# Fitting a nanobody to a charged, polar site on a putative metallopeptidase

Burying a polar surface costs it the water that solvates it, so a binder must offer hydrogen bonds, complementary charge or close packing in return. This site, on a putative phage metallopeptidase domain-containing protein from a Candidatus Woesearchaeota archaeon, posed that problem with a mixture of arginines, glutamates, histidines and exposed loop backbone.

Target sequence: MVEYTEAPELKERAIKIAGKLNLAHIDFDRVHFYRYTCDTRTCAKITGFFKTLQLAYPHINPFYVITFNDKNFSRVSEQEQNQTILHELLHIPKTFSGEFSKIAHSKIYKKSREFI

Starting nanobody: QVQLVESGGGLVQAGGSLRLSCAASGRDIDDYEMGWFRQAPGKEREIVGAIDYLGLRTYYADSVRGRVTISRDYAQNTVYLQMNSLKPEDTAVYYCAAAEGRFYRLGTNPDEYDYWGQGTQVTVSS

This is the structural model for those sequences.
Amino acid sequence: MVEYTEAPELKERAIKIAGKLNLAHIDFDRVHFYRYTCDTRTCAKITGFFKTLQLAYPHINPFYVITFNDKNFSRVSEQEQNQTILHELLHIPKTFSGEFSKIAHSKIYKKSREFI
Amino acid sequence: QVQLVESGGGLVQAGGSLRLSCAASGRDIDDYEMGWFRQAPGKEREIVGAIDYLGLRTYYADSVRGRVTISRDYAQNTVYLQMNSLKPEDTAVYYCAAAEGRFYRLGTNPDEYDYWGQGTQVTVSS
Repeated sequence: MVEYTEAPELKERAIKIAGKLNLAHIDFDRVHFYRYTCDTRTCAKITGFFKTLQLAYPHINPFYVITFNDKNFSRVSEQEQNQTILHELLHIPKTFSGEFSKIAHSKIYKKSREFI
Repeated sequence: QVQLVESGGGLVQAGGSLRLSCAASGRDIDDYEMGWFRQAPGKEREIVGAIDYLGLRTYYADSVRGRVTISRDYAQNTVYLQMNSLKPEDTAVYYCAAAEGRFYRLGTNPDEYDYWGQGTQVTVSS
């Protein structure tokens, strides 16, 4: 059974990265950060409160959850960790709709190597 | 969700070269780790090579190392597999695959990839 725990330190890192890259649209009170351990190769994943879920729970405003596989995330360099966090944040659209952004972000990934 | 379409397969003589293309639509390939796999009749699908989402890290199976190159063309939203010095044992259906997420290593197993193309046949005659 996979167990999830809150990751406030990763939230603090994400806020710092967003500030450096001017991702001003992200409301971190509505982005939740957890850690787990699993034998997959995944380092991190973002899940949105997608439109289909909103149909069932129309009183809940959209939000996002980012989970980190602590075992794998710790295996990569700090720079790769920061790029991983950035990649998950870039899925969050300016509309904050609960869906994923469809905008290509390859230039932001490449520029982030200069600042993070 | 990304859709993948392979092309460029065909019949080629041993020692020849072939470039396979994997055209992506629906999403940008810079969000994905991309892999090339192949499956010969009666055999399991096997890795040929993989490339990370930025094009910085690559992996090639020992059976093809030195003879193949994976590259990305972000403007065309396409991934290529250049194959040189082709041998009859390279005869297979070649598949393009994509995995969404960030990973500590490149994936070498088909189960690690989420989206697949239809495949393109490569036949190498002696």

Every binding verdict comes from a predicted interface, and the structures too were computed, not measured. Numbering is sequential along each chain, not by an antibody scheme.

At the start, the binder's CDR3 lay along the target's R41–C43 loop, with binder E33 and E112 forming salt bridges to target R41. CDR2 met the target's helices at E80 and Y109. Each candidate was made from and compared with the parent sequence, the best design so far, and its swaps were dropped unless it took over that role. All swaps are in the binder.

## CDR2 and CDR3 contacts

For L54→P, in CDR2, the prediction was looser binding. Leucine had packed against target Y109, and the proline candidate could not be placed with confidence. Proline has less reach and restricts the backbone, either of which may have mattered.

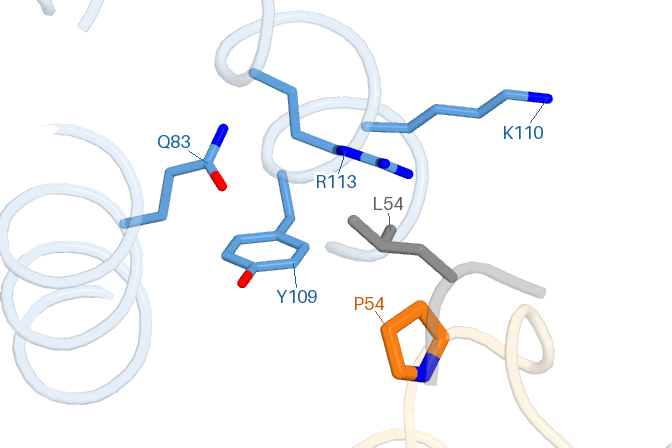
The L54→P swap near target Q83, Y109, K110 and R113, with the old side chain gray, the new one orange and target residues blue. Here and below, any dashes link polar atoms that lie close in one sampled model; only those that persist from model to model count as bonds in the text.

The F103→R candidate, changed in CDR3, was predicted to bind far less tightly than the parent sequence. Phenylalanine had rested on target R41 and T42, whereas arginine yielded no reliable pose. A flat, neutral ring can lie along an arginine side chain, and a flexible cation probably made a poor substitute.

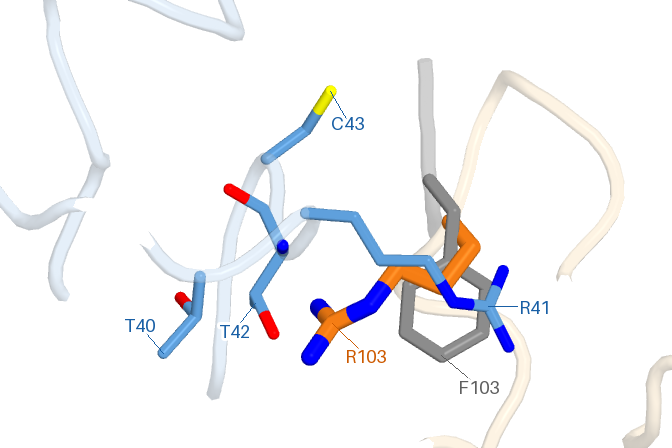
F103→R, laid onto the earlier design's pose, beside target T40, R41, T42 and C43.

Together in CDR3, R102→S and G107→D were a large predicted loss. Binder R102 had paired its backbone with target C43, packed on T84 and H87, and hydrogen-bonded to H87, while binder G107 only grazed target R41. No dependable pose emerged. Serine lacks arginine's reach, but the two swaps could not be judged separately.

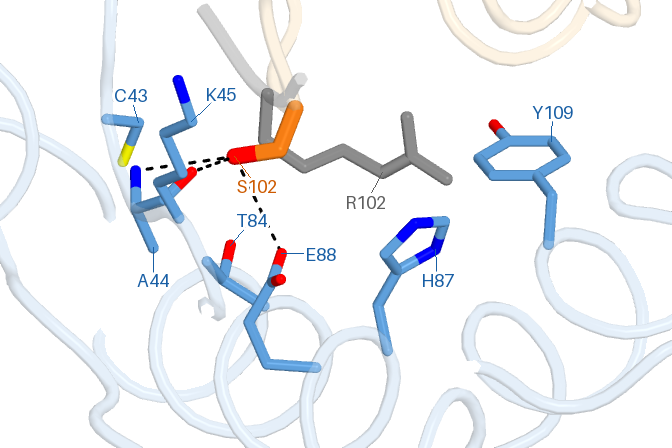
R102→S with target C43, A44, K45, T84, H87, E88 and Y109.

## The CDR1 and CDR2 flank

The model estimated that D28→S in CDR1 with D52→N in CDR2 boosted binding, and this became the parent sequence. Neither aspartate had held a steady contact. S28 still had none, and N52 just brushed target E80, so removing a negative charge near that glutamate may have helped, though neither swap was isolated.

Elsewhere, binder D30 gained a hydrogen bond to the backbone of target H105, binder Y53 gained one to target T84, and binder L56 packed on target R113. Binder E112 lost its bond to the target R41 backbone.

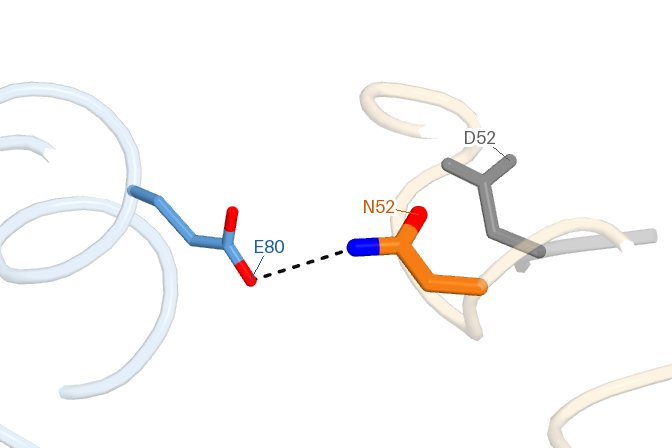
D52→N beside target E80.

On this new background, L54→P read as a loss in predicted affinity. Leucine had packed on target Q83 and Y109. Proline kept Q83 and made a backbone hydrogen bond to target R113. Binder D30 picked up target S106 and binder E112 regained its backbone bond, but binder D31 lost its hydrogen bonds to target H87 and H91, and binder Y53 its bond to T84. The cost seemed to spread beyond the swapped residue.

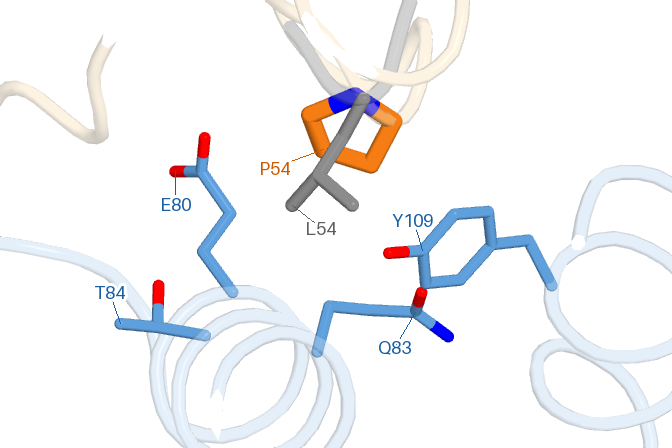
L54→P with target E80, Q83, T84 and Y109.

## Around the target's R41 loop

For D31→P in CDR1 with Y104→F in CDR3, much looser binding was predicted. Binder D31 had hydrogen-bonded to target H87 and H91. Binder Y104 had paired backbones with target R41, packed on R41, N72 and R75, and hydrogen-bonded to R75. The candidate's placement was uncertain. Both swaps removed hydrogen-bonding groups, so either could have been responsible.

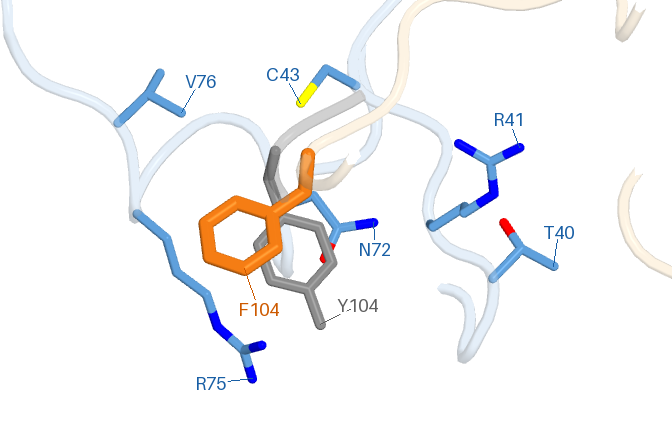
Y104→F among target T40, R41, C43, N72, R75 and V76.

The candidate carrying N52→G and F103→V was expected to bind far less tightly than the parent sequence. Binder N52 had only skimmed target E80, while F103 lay against target R41 and T42. No trustworthy pose resulted. Losing the broad ring was the likelier cause, although glycine could also have loosened CDR2.

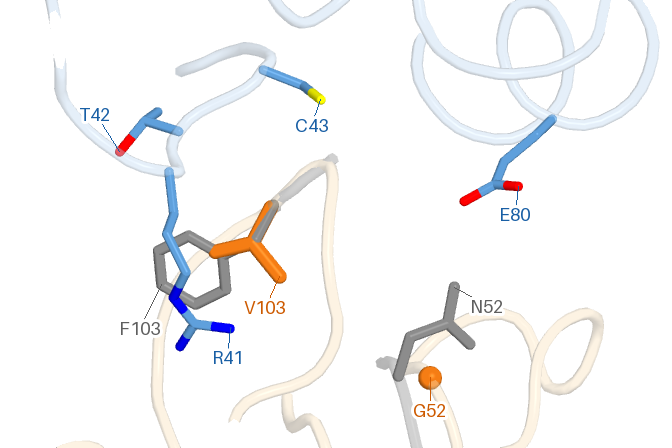
F103→V and N52→G with target R41, T42, C43 and E80.

R57→N in CDR2 with F103→D amounted to a heavy predicted loss. The pair removed binder R57's salt bridge to target E80 and the ring that covered target R41 and T42, and the model settled on no clear pose. An acid near R41 might look attractive, but it did not rescue this combination.

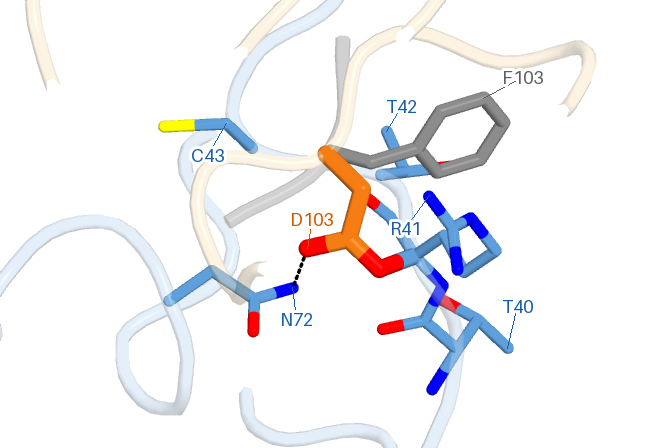
F103→D near target T40, R41, T42, C43 and N72.

## In and around the histidine face

The model estimated that I29→F, in CDR1, strengthened binding, and the swap joined the parent sequence. Neither isoleucine nor phenylalanine touched the target steadily, so contacts did not explain the gain. The larger residue may have supported the loop from within.

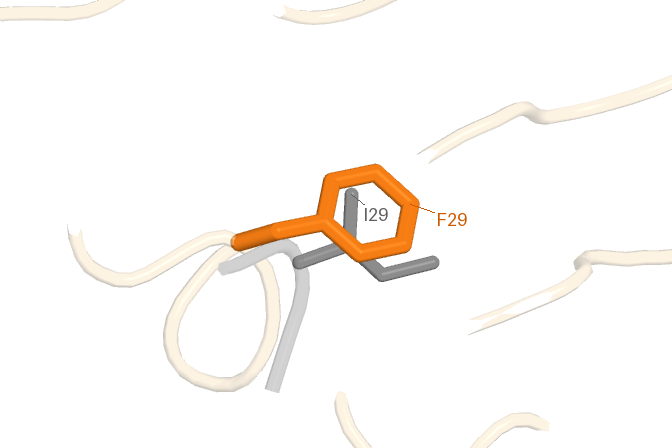
I29→F, with no target residue close enough to be drawn.

Y53→G, in CDR2, read as a drop in predicted affinity. The tyrosine by now packed on target H87, and glycine held no steady contact. Binder R102 also lost a salt bridge it had been making with target E88, suggesting that the ring helped position its neighbors.

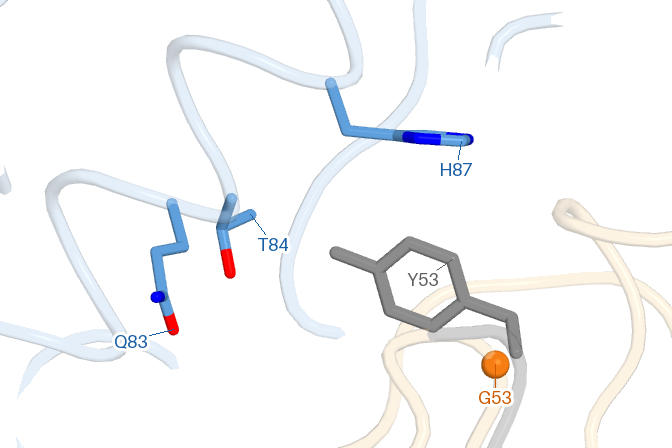
Y53→G beside target Q83, T84 and H87.

For Y53→N with R105→Y in CDR3, the prediction was far looser binding, with no convincing pose. Beyond removing the ring from target H87, this changed binder R105, which had packed on target R41 and made a backbone hydrogen bond there despite their like charges. Relieving that repulsion was not enough, though the arginine's own value remained unclear.

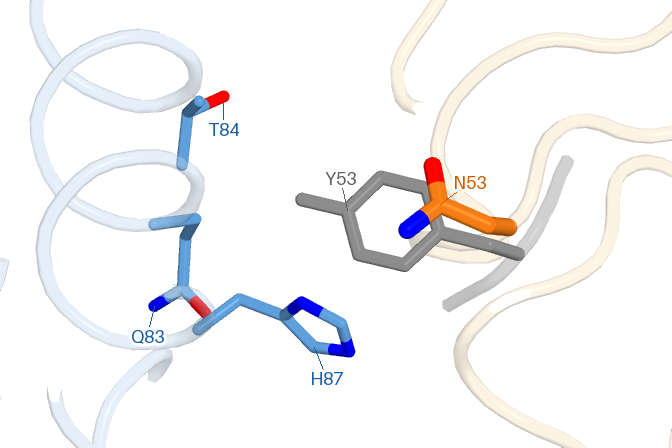
Y53→N beside target Q83, T84 and H87.

The candidate with D31→Q and L56→T, in CDR1 and CDR2, was predicted to bind much less tightly than the parent sequence. Glutamine packed on target H91 and F100 in place of aspartate's hydrogen bonds to H87 and H91. Threonine only grazed target R113, where leucine had packed, and binder D30 lost its bond to the target H105 backbone. A short carboxylate plausibly suited the histidines better than a longer amide, but this pair could not establish that.

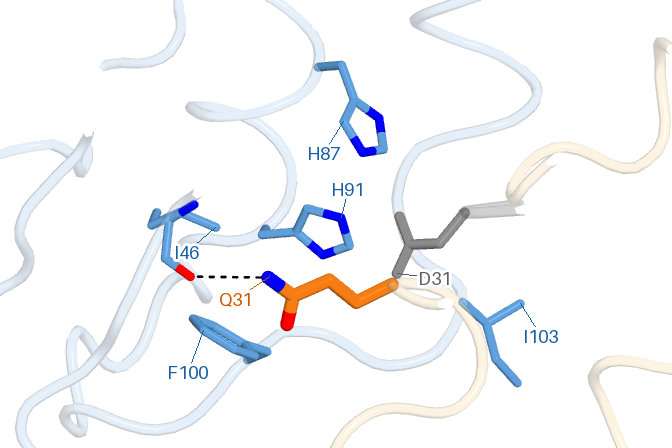
D31→Q among target I46, H87, H91, F100 and I103.

## CDR3 across the site

R102→Y with R105→K was a large loss for predicted binding, and left the pose unresolved. Binder R102 had linked the target's C43 backbone to T84, H87 and E88, and tyrosine could not supply its salt bridge to E88. Lysine kept binder R105's charge but lacked the flat guanidinium group, so it may also have packed less well on target R41.

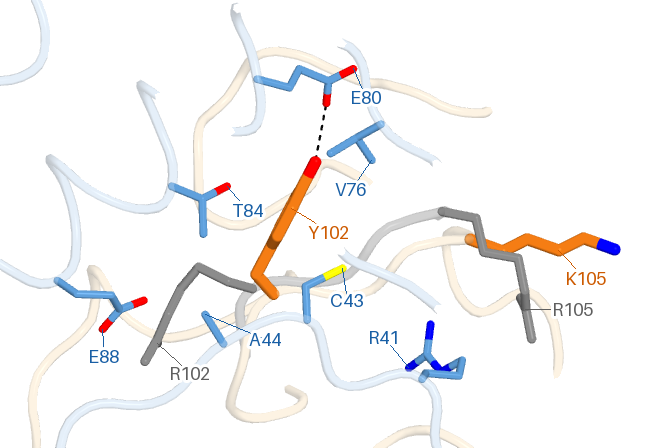
R102→Y and R105→K with target R41, C43, A44, V76, E80, T84 and E88.

The model estimated that F103→W sharply diminished binding. Phenylalanine's packing on target R41 and T42 gave way to no credible pose, even though tryptophan is also aromatic. Taken with the arginine, valine and aspartate candidates, this suggested that the position depended on phenylalanine's particular size and shape.

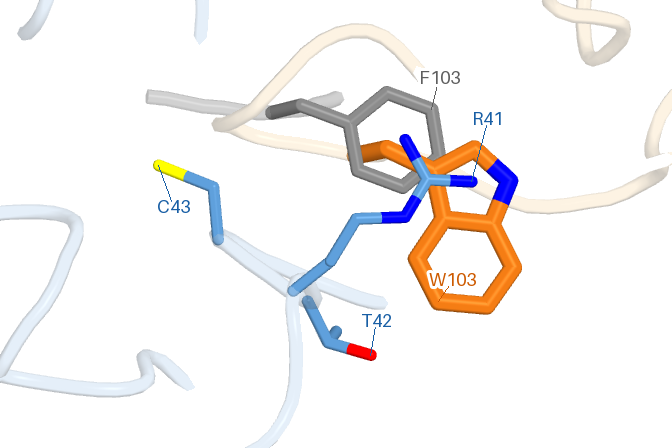
F103→W against target R41, T42 and C43.

## CDR2 against the helices

L56→S read as a gain in predicted affinity and was carried into the parent sequence. Leucine had packed on target R113, whereas serine only brushed target Y109. Less contact did not obviously explain a gain, though a small polar residue may have sat more comfortably at this edge. The result also made D31→Q the stronger suspect in its earlier pairing with L56→T.

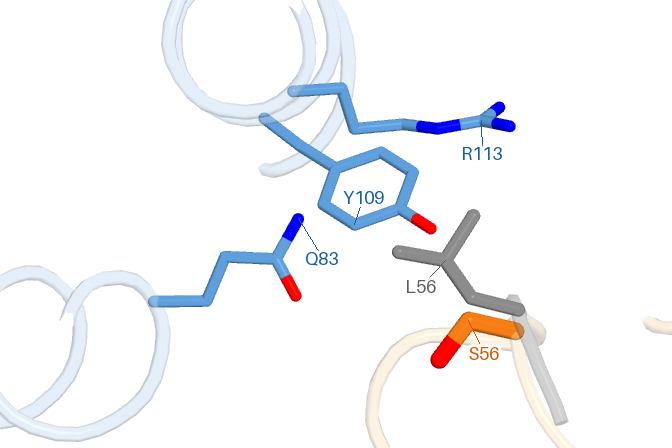
L56→S near target Q83, Y109 and R113.

For L54→P on this parent sequence, far looser binding was predicted. Leucine had packed on target Q83 and H105, while proline scarcely reached R113. Binder R27 and Y53 gained packing on target F100 and Y109 respectively, and binder R102 traded its E88 salt bridge for a hydrogen bond to H87. Binder D30 and framework Y74 lost their packing on target I103 and H105 respectively. Proline again appeared to disturb the wider fit.

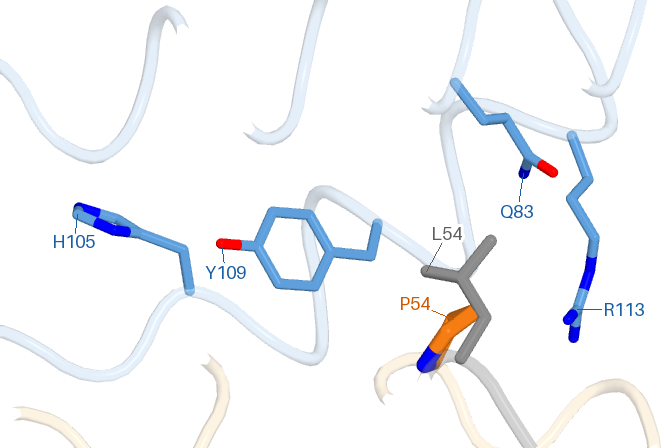
L54→P with target Q83, H105, Y109 and R113.

The Y53→T candidate was predicted to bind far less tightly than the parent sequence. Tyrosine had packed on target H87, but threonine made only glancing contact with H87 and H105. Binder R27 gained packing on target F50 and a salt bridge to E99, and binder S28 met target F100, without making up the deficit. As with glycine and asparagine, the missing ring was a plausible cause.

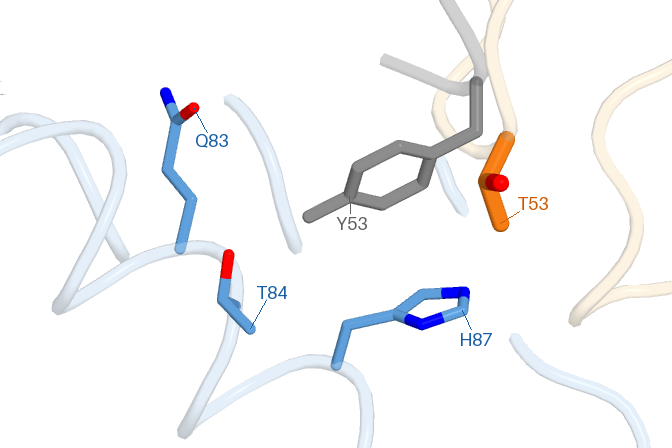
Y53→T beside target Q83, T84 and H87.

## The whole interface

The best design carried D28→S, I29→F, D52→N and L56→S. It was predicted to bind far better than the start, with moderate confidence in the modelled interface.

Final nanobody: QVQLVESGGGLVQAGGSLRLSCAASGRSFDDYEMGWFRQAPGKEREIVGAINYLGSRTYYADSVRGRVTISRDYAQNTVYLQMNSLKPEDTAVYYCAAAEGRFYRLGTNPDEYDYWGQGTQVTVSS

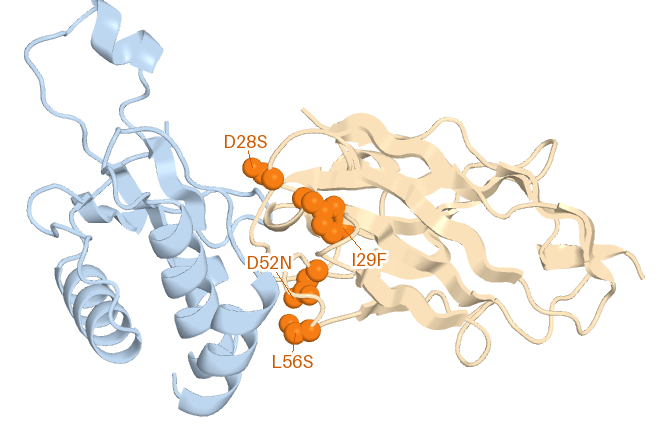
The final complex, with the target pale blue, the binder pale orange and side chains that differ from the start as orange spheres.

The predictions favored a binder that pairs its CDR3 backbone with target R41 and C43, covers R41 and T42 with phenylalanine at 103, and brings E33 and E112 up to R41's charge. Against the helices, they favored an aromatic ring at binder 53 for target H87 and leucine at 54 for target Q83 and H105.

They also supported keeping binder D31 for target H87 and H91, R57 for E80, R102 for T84, H87 and E88, Y104 for R75, and R105 alongside R41. That evidence was weaker, because these residues were only swapped in pairs.

The predictions argued against proline at binder 54, small side chains at 53 and every replacement tried at 103. The gains came at the margins, from neutral polar residues at 28 and 52 together, phenylalanine at 29 and serine at 56, with the central contacts left in place.